Mutating a nanobody against the RelE toxin

The target was RelE, the toxin of a bacterial addiction module, from a candidate phylum. The sequence used may be just one domain of the protein.

Target sequence: MTISYTKNFIKQSKKLDSKQRAKLISRIELYSDKPVSPLLRDHALKGKYKNYRSIDISGDMRALYLLSKNEAIFDIVGTHSQLYG

The site lay in its N-terminal portion, running from M1 and a strand carrying T2, I3 and Y5 to a helical surface with nonpolar residues (F9, L24, I25, I28) and polar or charged ones (S13, K14, R21, E29, S32, D33). The binder was a 119-residue nanobody, numbered here sequentially rather than by an antibody scheme.

Starting design: QVQLVETGGGLVQPGGSLRLSCAASGFIVSNYSMGWARQVPGKGLEWVSRIDVIGFIDYQDSVKGRFTISRDNAKSTVYLQMNSLKPEDTAVYYCAKTRGSGIESALLWGQGTQVTVSS

All structures and outcomes below were computed, and none was measured. Each round mutated the current lead, meaning the best design up to that point, and was compared with it.

1. With I28→T + I54→F + F56→Q + T98→A on the binder, predicted affinity decreased relative to the starting design. Binder I54 had rested against target Y5 and I25, and binder F56 against target S13, K14 and R21, while binder I28 and T98 only grazed the surface. The variant could not be placed reliably. Disturbing the CDR2 contacts was a plausible cause, but no single mutation could be blamed.

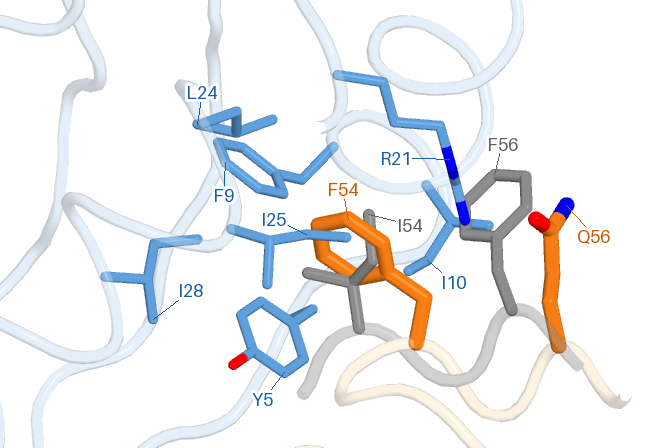
I54→F and F56→Q near target Y5, F9, R21 and I25, with old side chains in gray, new ones in orange and target residues in blue. The close-ups each come from a single predicted structure, whose polar contacts are dashed; only those that persist from model to model count as bonds in the text.

2. It seemed that S33→H left predicted affinity for the target lower. Binder S33, in CDR1, had hydrogen-bonded to target E29, and with histidine there was no dependable model of the complex. The ring probably needed more room than the small hydroxyl it replaced.

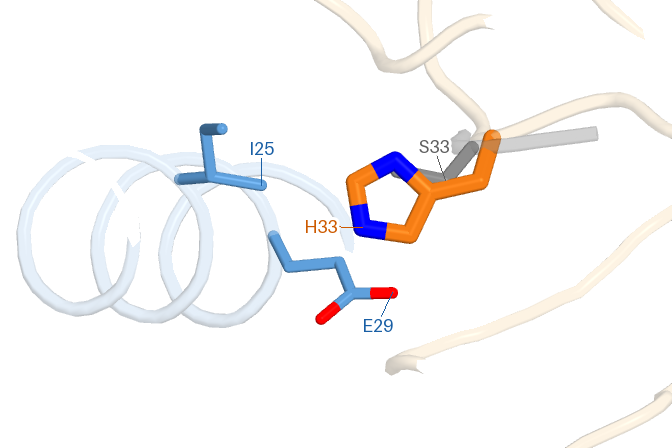
S33→H beside target I25 and E29.

3. Under I54→L, the modelled interface became stronger, and the variant became the current lead. Isoleucine had touched target Y5 and I25, whereas leucine kept both and also reached F9, I10 and L24. Leucine branches farther from the backbone, which may have let it settle better into this hydrophobic patch.

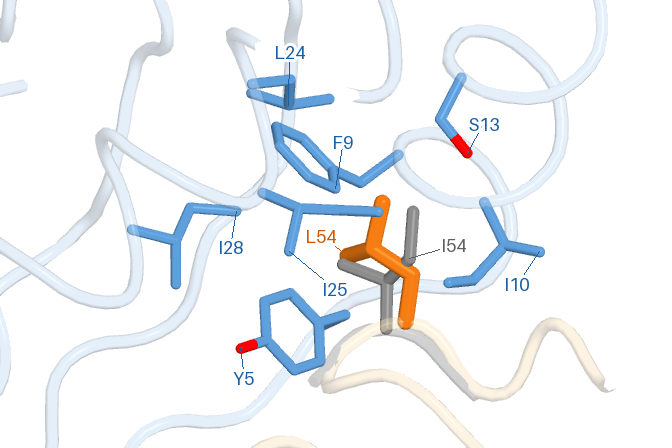
I54→L among target Y5, F9, I10, L24 and I25.

4. V53→K appeared highly detrimental to predicted binding. The valine, in CDR2, had sat against target I25 and I28, and the lysine variant had no convincing placement. Pressing a charge against those nonpolar side chains would likely strip it of water with little in return.

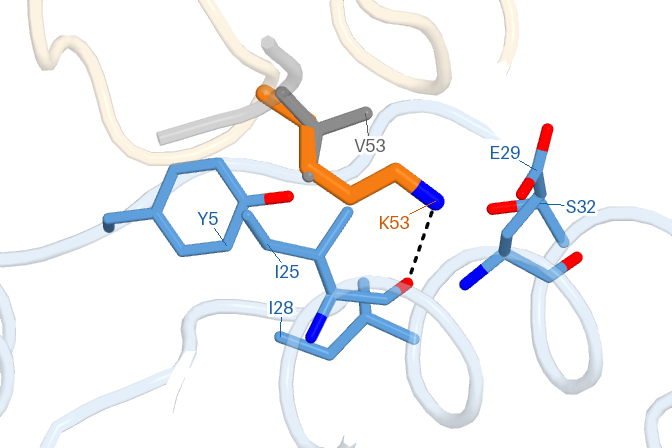
V53→K near target I25, I28 and E29.

5. Following V53→M, computed binding to the target was reduced. Methionine kept the contact with target I28 and reached E29, but gave up I25. Hydrophobicity alone was apparently insufficient, and taken with the lysine result, this suggested that a compact side chain fitted better than a long, flexible one.

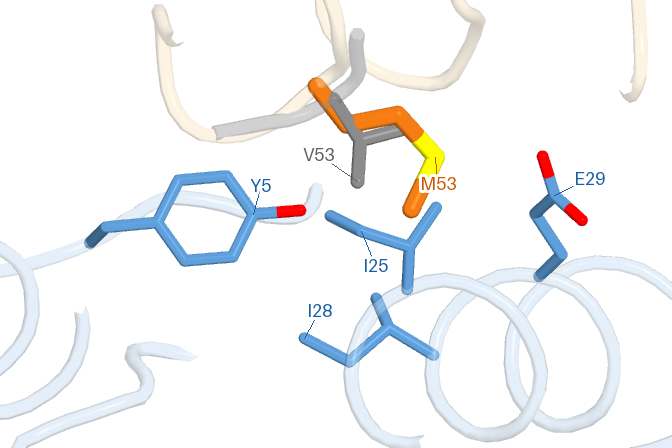
V53→M with target Y5, I25, I28 and E29.

6. Introducing D52→S into the binder left its predicted affinity about unchanged. Both side chains lay against target I25 from this CDR2 position. Trading a negative charge for a small polar group made no evident difference, so the current lead kept its aspartate.

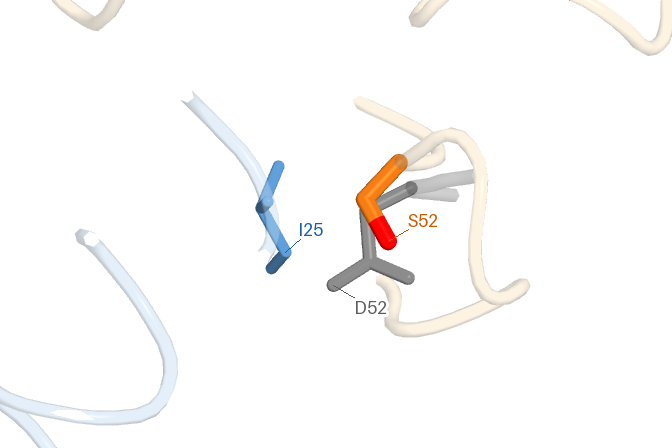
D52→S next to target I25.

7. With N31→K on the binder, expected affinity fell relative to the current lead. This CDR1 asparagine had hydrogen-bonded to the backbone of target M1 and I3 while leaning on I3. Lysine lost all of that and touched target S32 instead. An amide can both donate and accept hydrogen bonds, which suits exposed backbone, whereas lysine's amine only donates.

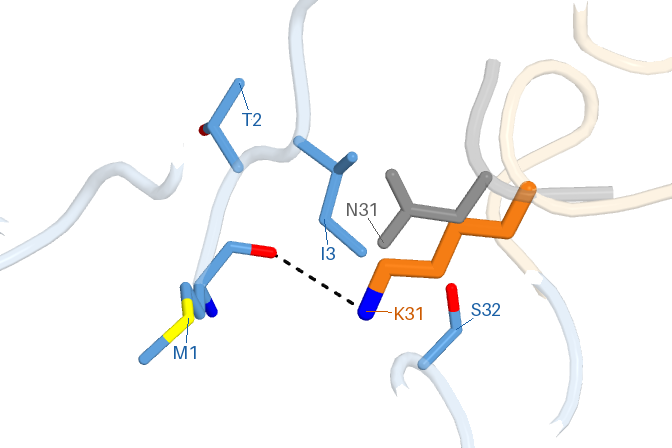
N31→K near target M1, I3 and S32.

8. N31→R seemed to leave modelled affinity lower. Arginine retained a hydrogen bond to the backbone of target M1 but lost both the bond and the packing at I3. Although a good donor, it was probably too long to reproduce the asparagine's geometry.

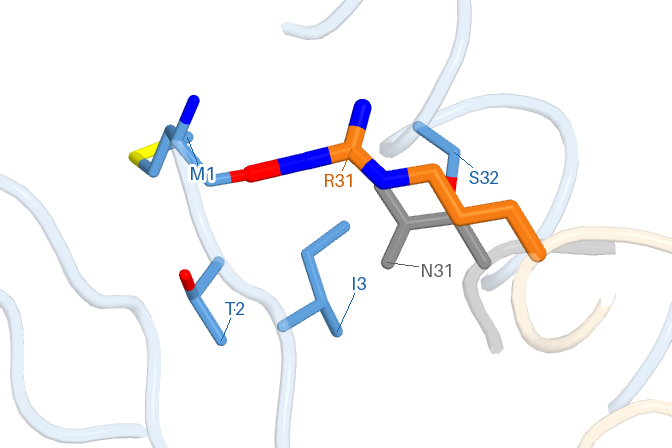
N31→R alongside target M1, T2 and I3.

9. Under N31→V, the predicted interface became much weaker. No trustworthy binding mode emerged. Valine is close to asparagine in size, but its side chain cannot hydrogen-bond to the backbone of target M1 and I3, which pointed to those bonds as an important anchor.

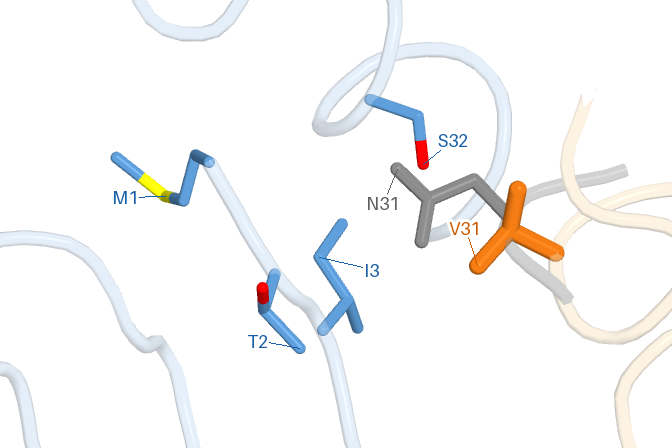
N31→V with target M1, T2, I3 and S32.

10. D52→W appeared beneficial to computed binding and was carried forward. Tryptophan kept the contact with target I25 and extended to E29. Nearby, binder V53 also reached target E29, binder L54 lost target I25, and binder Y32 settled against target S32, moving its hydrogen bond from target D33 to the S32 backbone. The gain could have come from the added nonpolar surface or from these adjustments.

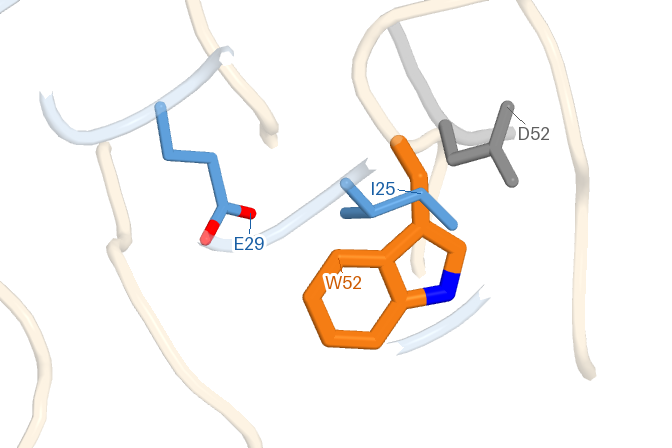
D52→W beside target I25 and E29.

11. Following T98→Y, predicted binding was reduced. Threonine and tyrosine alike only brushed target E29 from this CDR3 position, so the contacts did not explain the loss.

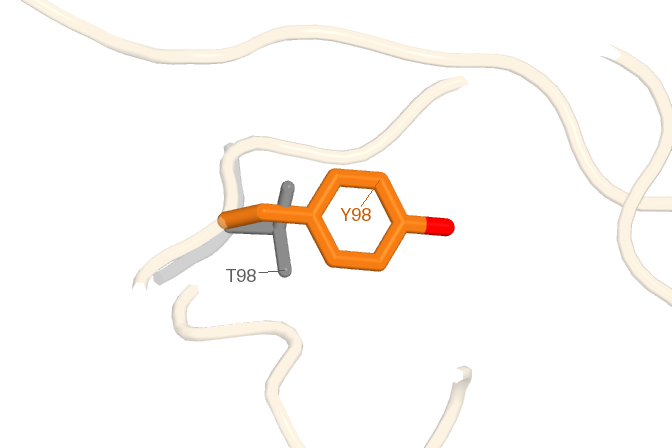
T98→Y, with no target residue close enough to be drawn.

12. Introducing L54→I left the binder's expected affinity roughly where it was, and leucine stayed. Both isomers touched target Y5, F9 and L24. Meanwhile, binder F56 gained contact with target S13 and binder Y32 lost contact with target D33. Leucine's advantage in round 3 therefore seemed to depend on its surroundings, which now included binder W52.

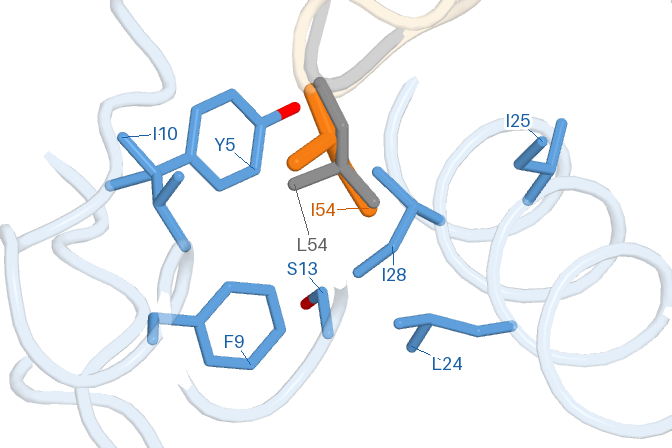
L54→I among target Y5, F9 and L24.

13. With W52→A on the binder, predicted affinity about matched that of the current lead, which kept tryptophan. Alanine still touched target I25 but no longer E29. Binder F56 picked up target S13, and binder R99 came close to the similarly charged target K34. The large ring was apparently dispensable. Since serine had done no better than aspartate, a preference for nonpolar character at position 52 was one reading that fitted all four residues.

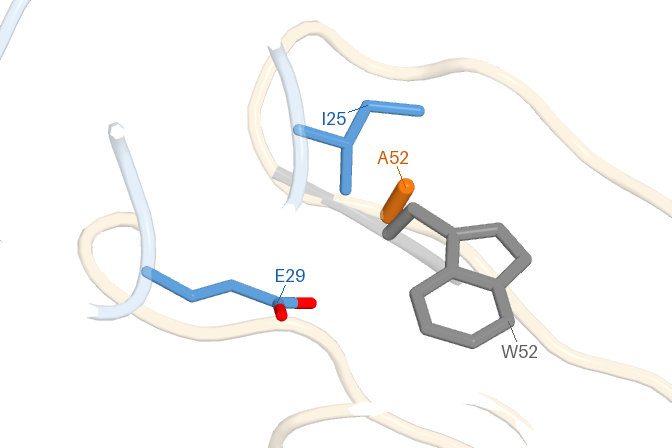
W52→A next to target I25 and E29.

14. It seemed that N31→Y left computed affinity far lower. Asparagine had been bonding to the backbone of target M1 and I3, and through its own backbone to target S32. The tyrosine variant could not be positioned with any certainty, presumably because a bulky ring could not stand in for the short amide.

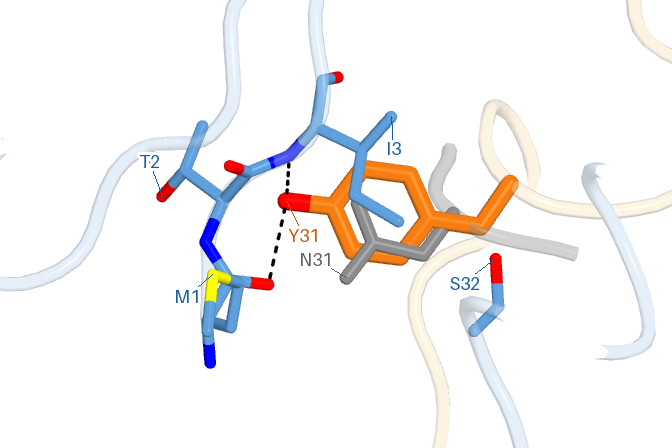
N31→Y near target M1, I3 and S32.

15. Under L54→Y, the modelled interface became much weaker. Leucine had nestled against target Y5, F9 and L24, and tyrosine gave no reliable complex. A patch that accepted both leucine and isoleucine may have lacked room for the ring or a partner for its hydroxyl. The phenylalanine in round 1 was consistent with a size limit, though it was never tested alone.

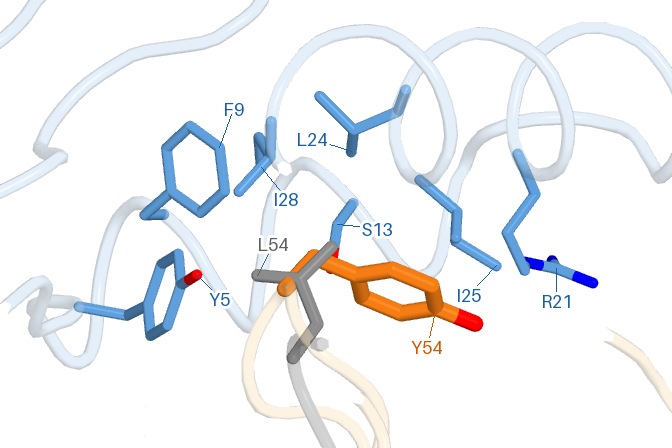
L54→Y among target Y5, F9, L24 and I25.

16. V29→F + W52→A + R99→V + G102→T appeared beneficial to predicted binding, and all four mutations entered the current lead. Binder positions 29 and 102 had no persistent contact with the target before or after, and A52 kept target I25 while losing E29. In CDR3, R99 had lain against target E29 and L30 and formed a salt bridge with D33, whereas valine simply rested on D33. Elsewhere, binder R50 gained a salt bridge with target E29, and binder F56 gained contact with target S13. This round alone could not apportion the credit.

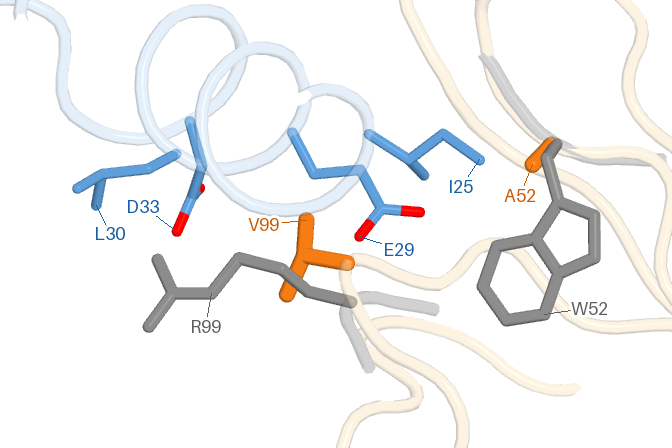
R99→V and W52→A with target I25, E29, L30 and D33.

17. Following N31→D, expected binding was sharply reduced. The variant had no credible pose of its own. Aspartate has nearly the shape of asparagine, but it carries a negative charge and lacks the amide NH2. The likely lesson was that the backbone of target M1 and I3 needed a hydrogen-bond donor at just the asparagine's reach.

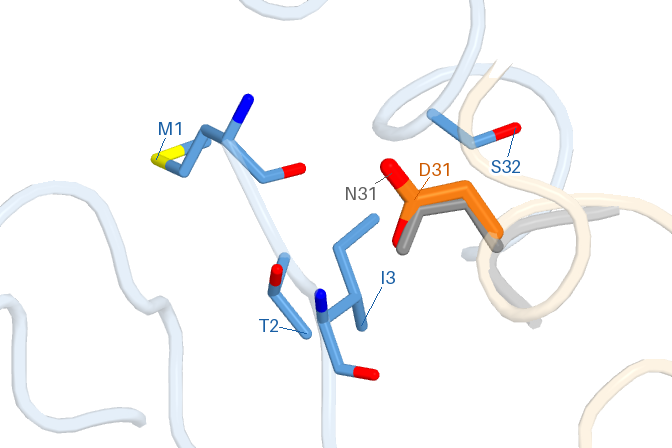
N31→D, with the variant laid onto the earlier design's pose, near target M1, T2, I3 and S32.

18. Introducing V99→R into the binder greatly decreased its predicted affinity. Where valine had only touched target D33, arginine restored the salt bridge to it and the contact with target E29. However, binder R50 lost its salt bridge to E29, binder Y32 its hydrogen bond to the target S32 backbone, and binder V53 its contact with target I25. This reversal isolated position 99 and showed that valine mattered in this background. Arginine may have competed with R50 around E29, so that its own salt bridge came at too high a price.

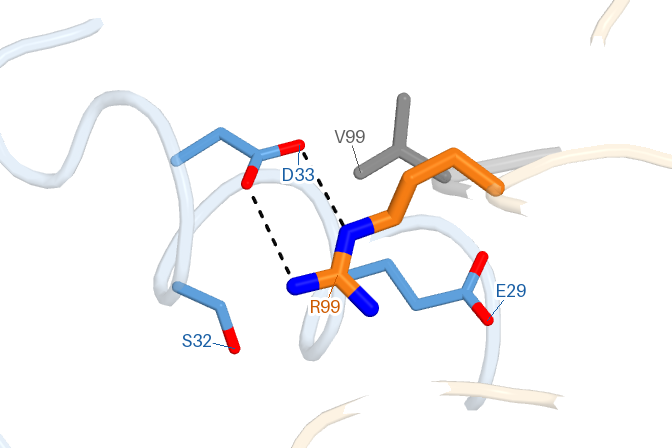
V99→R near target E29, S32 and D33.

19. With Y32→W on the binder, predicted affinity increased relative to the current lead, and the mutation was kept. Tyrosine had hydrogen-bonded to the backbone of target S32, while tryptophan lay across target S32 and D33. The broader ring probably covered this part of the helix well enough to outweigh the lost bond.

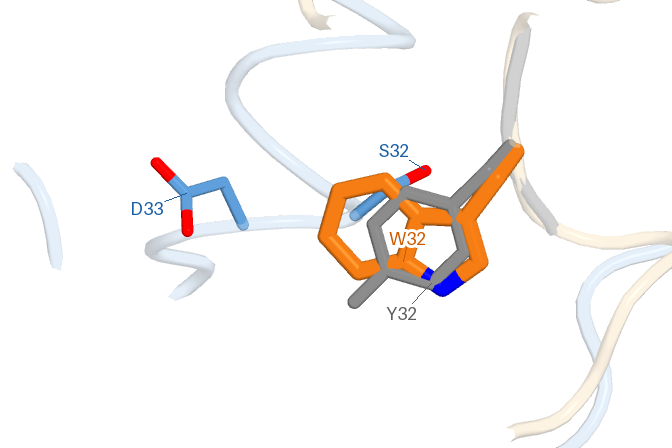
Y32→W beside target S32 and D33.

The best design overall came from round 19 and differed from the start by V29→F + Y32→W + D52→A + I54→L + R99→V + G102→T. It was predicted to bind far better than the starting nanobody, with a confidently modelled interface.

Final design: QVQLVETGGGLVQPGGSLRLSCAASGFIFSNWSMGWARQVPGKGLEWVSRIAVLGFIDYQDSVKGRFTISRDNAKSTVYLQMNSLKPEDTAVYYCAKTVGSTIESALLWGQGTQVTVSS

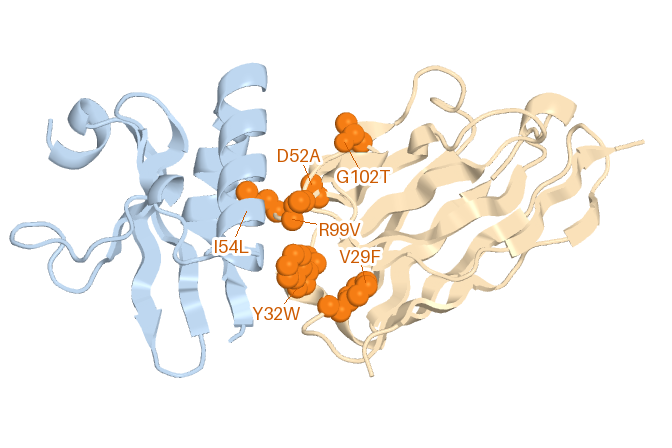
The whole final complex, with the target in pale blue, the binder in pale orange and side chains that differ from the start as orange spheres.

For this face of RelE, the predictions favored a precise polar anchor next to closely fitted hydrophobic contacts. The anchor was binder N31, bonded to the backbone of target M1 and I3, and every replacement tried there fared worse. The hydrophobic contacts came from CDR2: a compact valine at 53 against target I25 and I28, and leucine at 54 against target Y5, F9 and L24, with isoleucine its equal in one background. Binder F56 covered target S13, K14, R21 and I25, though it was never mutated alone, and position 52 accepted either alanine or tryptophan.

Around target E29 and D33, the predictions favored a small hydrogen-bonding serine at binder position 33, tryptophan at 32 and valine at 99, with binder R50 free to pair with E29. They argued against long or charged side chains at binder position 53, tyrosine at 54 or 98, histidine at 33, and an arginine at 99 whose salt bridge came at the expense of neighboring contacts.